Stepwise mutation of a minibinder against a bacterial DUF2383 domain-containing protein

Target sequence: MTNSNLSSGSTDDSTNIGGRSDEATRQLNSFLRGEISAAETYRMAIEKVSDADKSHAANLGLLREIQAEHGRAAQAIRDRIRELGGEPSDSSGAWGAWAKFTQGTANLFGDASSLKSLKEGEEHGLKDYQEGLDDIDATSADLVSNQLIPAQQRHINLLDQLINSVGRA

Starting binder sequence: SDEEDAADVARLRKMTIDELRAFKDRETERALRELPPELFAEFFEELRKPIIKASFAAGRAGTSEEVKATMIRYLVSFLRIARRLRQ

All structures and outcomes here were computed rather than measured, so every verdict on binding is a prediction.

1. F56M/R60G underperformed the starting design in silico by a wide margin. In the binder's helix 3, F56 had rested against target A38, T41, L118 and G121, while R60 hydrogen-bonded to target H124 and formed a salt bridge with D128. The variant could not be placed reliably, so its contacts were unknown. Losing an aromatic ring and a charge pair together may have been too much.

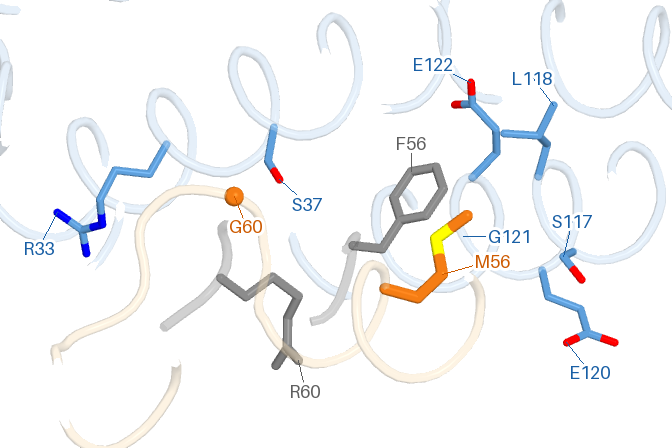
F56M/R60G overlaid on the parent's pose near target R33, L118 and G121, with old side chains gray, new ones orange and target residues blue. In every panel, a dashed line is a polar contact in that particular model; the discussion ignores those that don't recur across predictions.

2. F56H/T70A outperformed the starting design in silico and became the parent. H56 left the site that phenylalanine had occupied, lying against target H124 and hydrogen-bonding to D128, a bond phenylalanine cannot make. In helix 4, A70 kept threonine's contact with target W98. Binder R48 also gained a salt bridge to target E120. The new polar contacts plausibly helped, though neither mutation was tested alone.

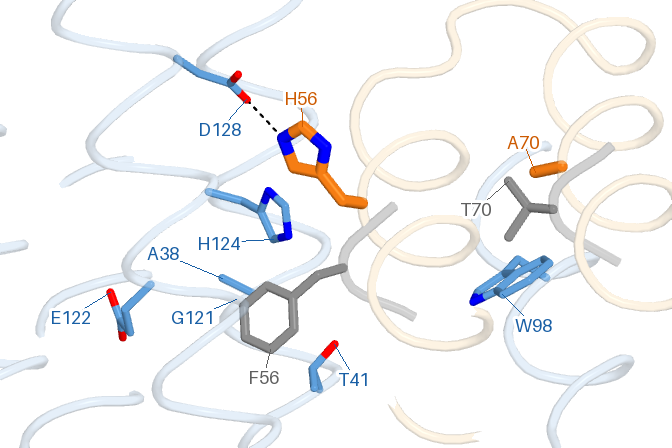
F56H/T70A with target W98, H124 and D128.

3. E45Y/A61S was expected to hurt and was dropped. E45, in helix 3, had hydrogen-bonded to target S113, which tyrosine only grazed. Loop residue 61 kept its backbone hydrogen bond to target R33. The lost S113 bond was the visible cost, but serine could also have contributed.

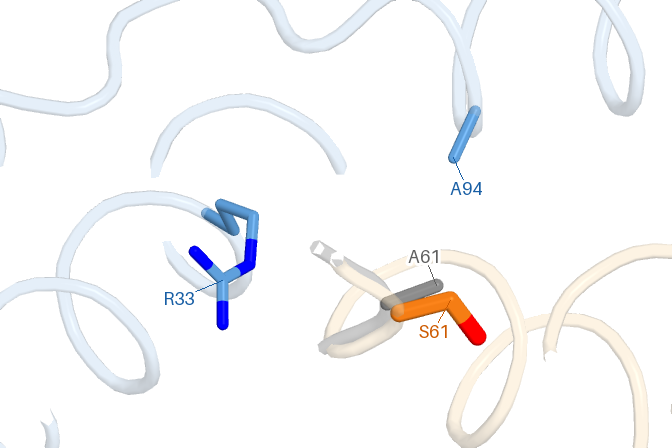
A61S beside target R33 and A94.

4. I52V/M71W underperformed in silico, leaving the parent unchanged. V52, in helix 3, met target S117 and E120 as isoleucine had. In helix 4, M71 had spanned target A97, W98 and F101, but tryptophan lost A97, and several binder contacts elsewhere disappeared. A rigid indole may have fitted this surface less well than flexible methionine.

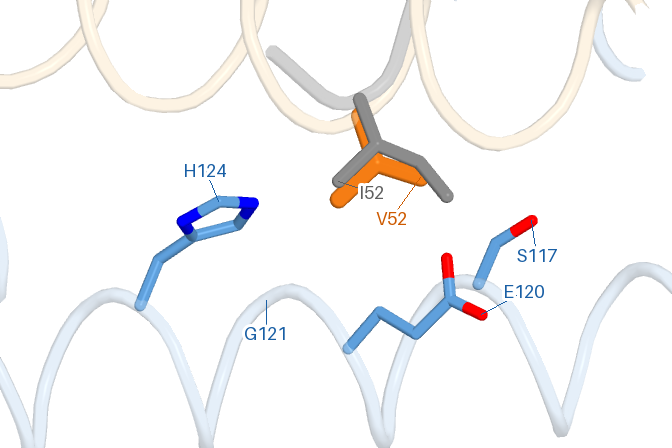
I52V near target S117 and E120.

5. A58Y/R60V was expected to hurt badly. Y58, in helix 3, still touched target W98, gaining no partner for its extra bulk. In the parent, R60 reached target S30, R33 and D128, whereas valine held no lasting contact. The missing salt bridge was a likely cause, with crowding at 58 another possibility.

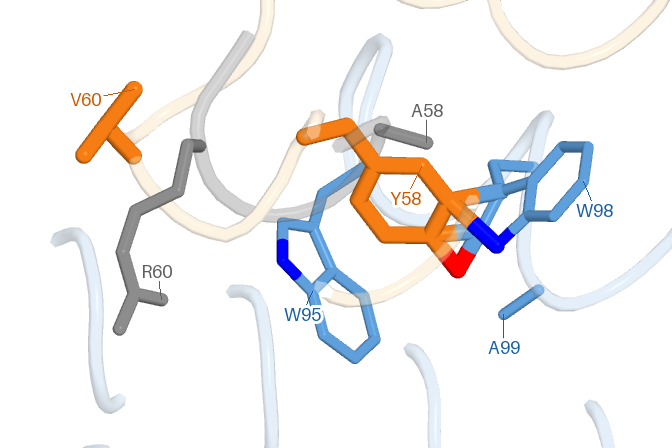
A58Y/R60V near target W95 and W98, with the parent overlaid on the variant's pose.

6. A58Q/R60M also fell far below the parent in silico. No dependable binding arrangement emerged. Methionine has much of arginine's length but no charge to pair with target D128, and glutamine put a larger, polar group where alanine had met target W98. Either could have been responsible.

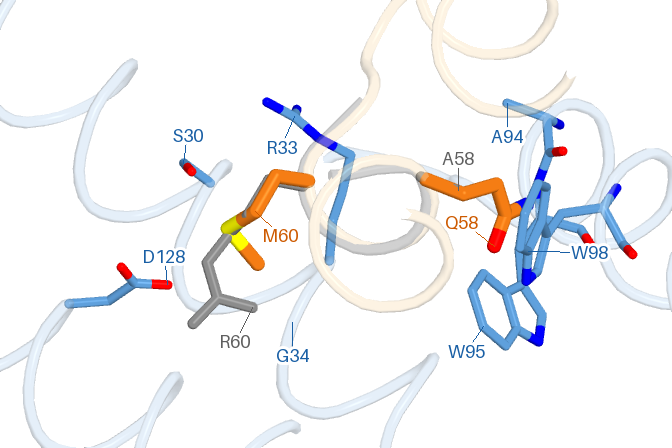
A58Q/R60M overlaid on the parent's pose near target R33, W98 and D128.

7. F44L/L75I performed about level with the parent in silico and was not kept. L44, in helix 3, still contacted target L108 and F109, and I75, in helix 4, still met target F101. These greasy patches apparently accepted either hydrophobic side chain.

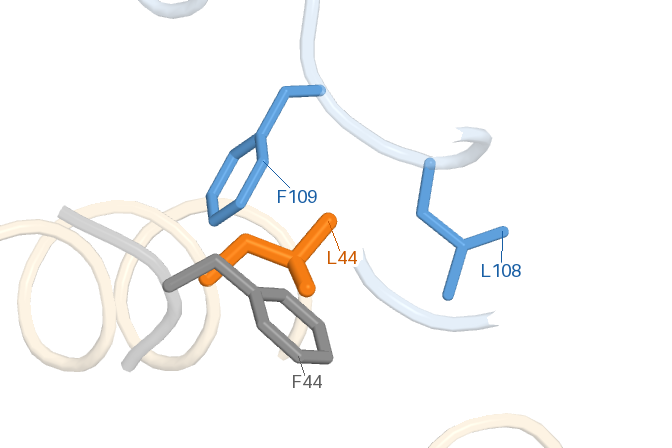
F44L beside target L108 and F109.

8. R21Y underperformed severely in silico. Like arginine, tyrosine at this helix 2 position lay against target K100 and F101, and it added a hydrogen bond to the backbone of target A97. Elsewhere, binder I51 and Y74 gained contacts while E45 lost its bond to target S113. These changes did not explain so large a drop, a reminder that added contacts need not improve a design.

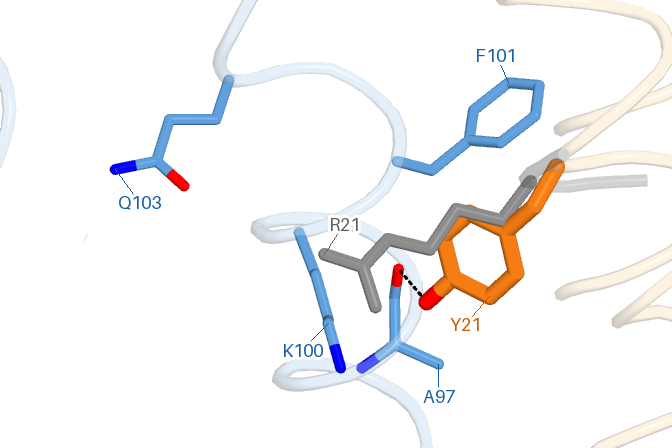
R21Y among target A97, K100 and F101.

9. H56W was expected to hurt. Tryptophan stayed against target H124 but lost the hydrogen bond to D128. Because this mutation stood alone, it suggested that histidine's compact, polar ring was worth more here than a larger aromatic surface.

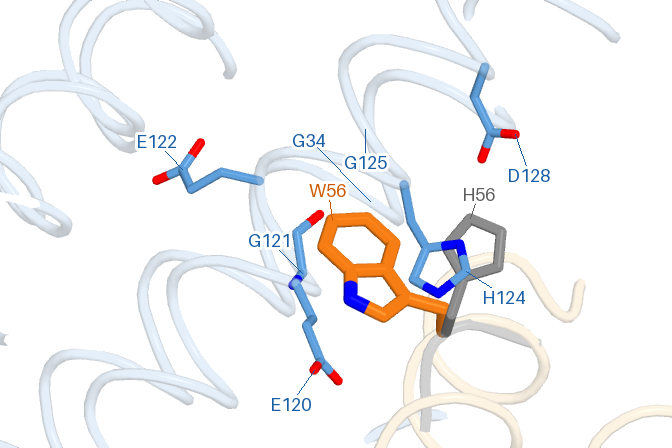
H56W near target H124 and D128.

10. V67T/Y74W, both in helix 4, underperformed heavily in silico. V67 had nestled against target A94 and W98, which the more polar threonine only brushed. W74 extended beyond target F101 to W98 and T105, but binder E45 and A61 lost their hydrogen bonds to the target. The larger ring may have shifted the binder, or weaker packing at 67 may have loosened it.

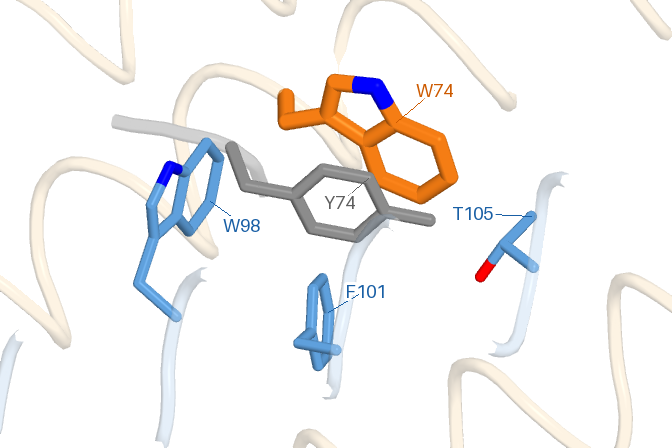
Y74W with target W98, F101 and T105.

11. I51L was expected to help and was carried into the new parent. This helix 3 residue exchanged contact with target T105 for contact with F109. The two side chains are isomers, so shape probably mattered: leucine branches farther from the backbone, which may have helped it reach the aromatic ring.

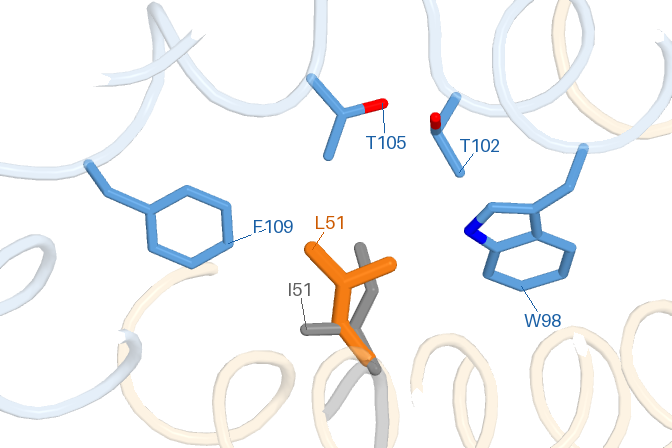
I51L near target T105 and F109.

12. R21F/R60D was expected to hurt greatly. F21 kept target K100 and F101 and added A97. D60, however, replaced the salt bridge with a negative charge close to target D128, and binder H56 lost its bond to that residue too. Repulsion was a plausible cause, but an aromatic at 21 had already fared badly alone in step 8.

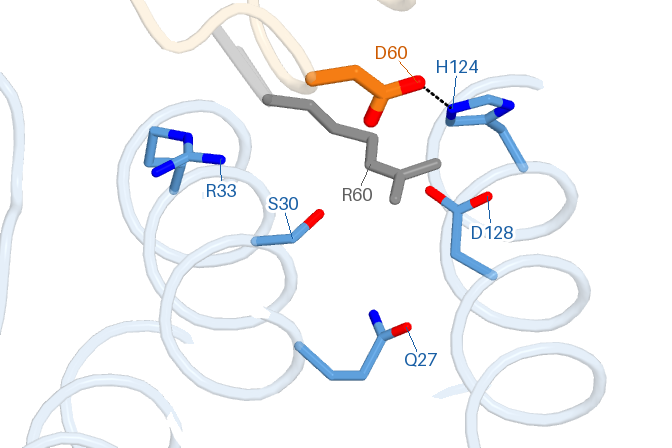
R60D near target S30, R33 and D128.

13. K24A underperformed the parent sharply in silico. K24, in helix 2, had both leaned on target F101 and hydrogen-bonded to its backbone. Alanine kept some contact but could not make the bond. New contacts from binder L32 and L51 did not compensate, suggesting that lysine's reach and amino group were important.

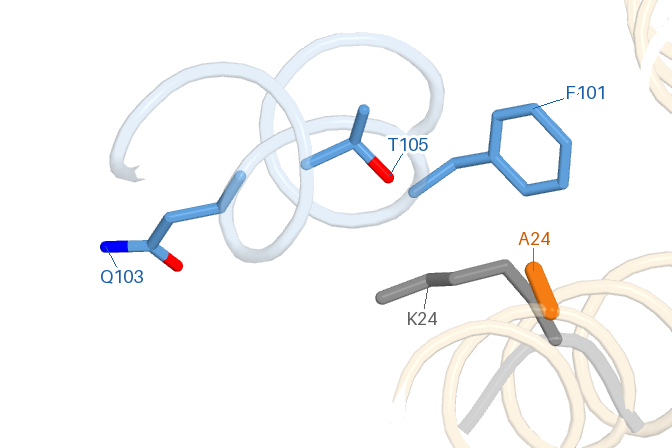
K24A near target F101 and Q103.

14. E45D/G59A, both in helix 3, was expected to hurt. Aspartate, one methylene shorter than glutamate, lost the hydrogen bond to target S113. G59 had skimmed target R33, G34, S37 and W95, while alanine settled against W95. That contact may have crowded a close approach, although the lost bond could also explain the result.

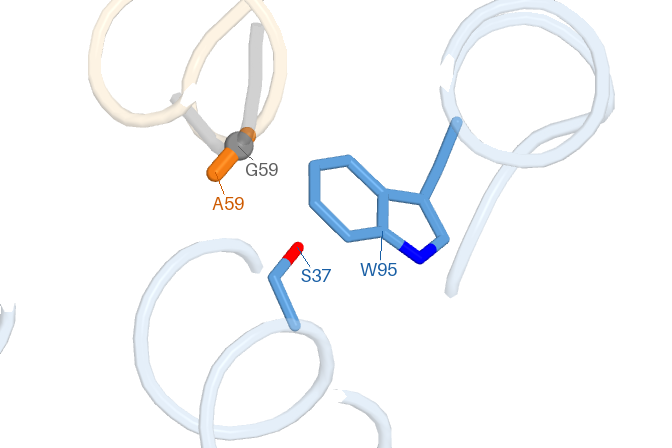
G59A beside target S37 and W95.

15. S55T/R60Q underperformed in silico. T55, in helix 3, preserved serine's hydrogen bond to target W98 and added contact with W95. Q60 kept hydrogen bonds to target S30 and R33 but could not form the D128 salt bridge, and binder K49 lost its bridge to target E120. The missing charge pairs probably outweighed the added packing.

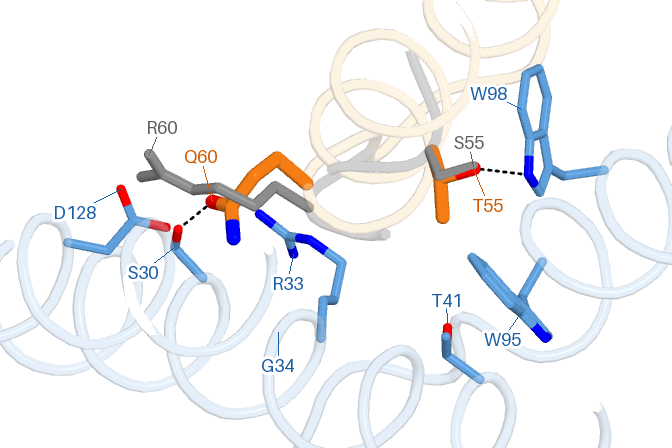
S55T/R60Q with target S30, W95, W98 and D128.

16. I52V/S64L outperformed the parent in silico and replaced it. V52 again kept target S117 and E120. In helix 4, S64 had made no persistent contact, while leucine lightly touched target G93, A94 and A97. Leucine may have added hydrophobic cover or steadied the helix, but these modest changes did not settle which mutation helped. The result did make M71W the likelier liability in step 4.

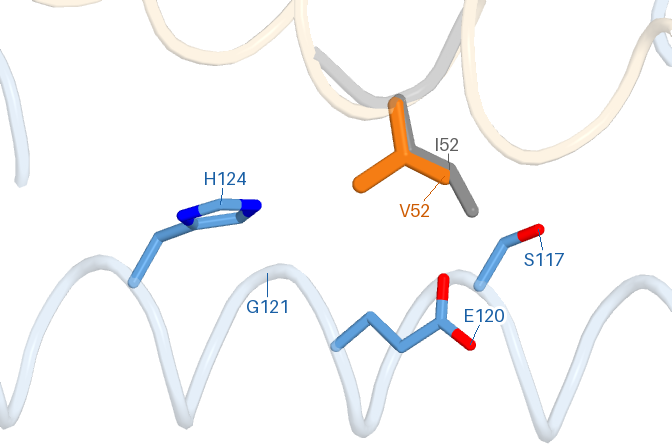
I52V with target S117, E120 and H124.

17. F44L/R60K was expected neither to help nor to hurt, and the parent stayed. L44 again kept target L108 and F109. K60 lost arginine's contacts with target S30 but retained the backbone bond to R33 and the D128 salt bridge, while binder R48 gained a hydrogen bond to target S117. Lysine was the only replacement at 60 that appeared in a variant matching its parent, which pointed to positive charge as the key feature.

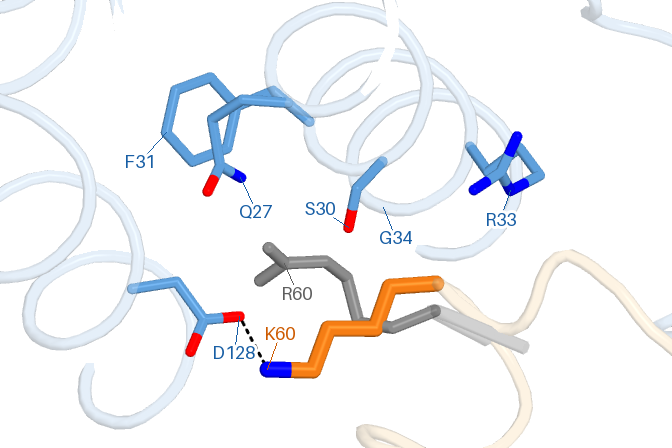
F44L/R60K at position 60, near target S30, R33 and D128.

The best design came from step 16. It carried I51L, I52V, F56H, S64L and T70A, and far outperformed the start in silico, with a confidently predicted interface.

Final binder sequence: SDEEDAADVARLRKMTIDELRAFKDRETERALRELPPELFAEFFEELRKPLVKASHAAGRAGTLEEVKAAMIRYLVSFLRIARRLRQ

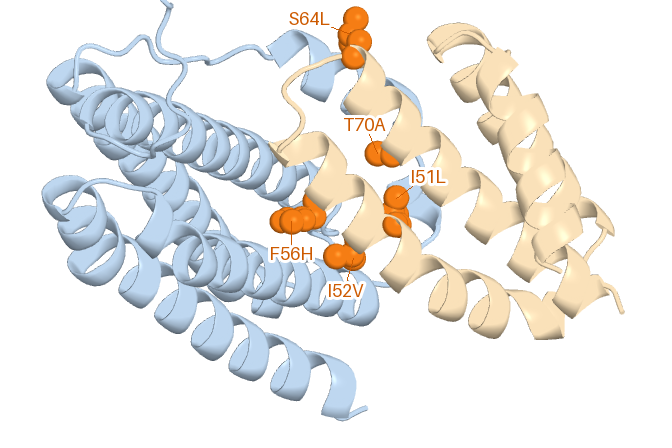
The final complex, with the target pale blue, the binder pale orange and side chains that differ from the start as orange spheres.

The predictions favored a binder that covered the target's hydrophobic surface and anchored itself with polar contacts. Binder A54, S55, A58, V67 and M71 gathered around target W98, with S55 supplying a hydrogen bond, and M71, Y74 and L75 covered target F101. Beside F101, the predictions preferred arginine at 21 and a lysine at 24 that could reach the target backbone. Target F109 suited leucine at 51 and either phenylalanine or leucine at 44.

The target's acidic residues favored complementary partners: binder R48 and K49 for E120, and histidine at 56 plus arginine or lysine at 60 for D128. The clearest things to avoid, each tested alone, were tyrosine at 21, alanine at 24 and tryptophan at 56. Paired mutations also argued, less directly, against a neutral or acidic residue at 60, replacing E45, and extra bulk at 58, 59, 71 or 74.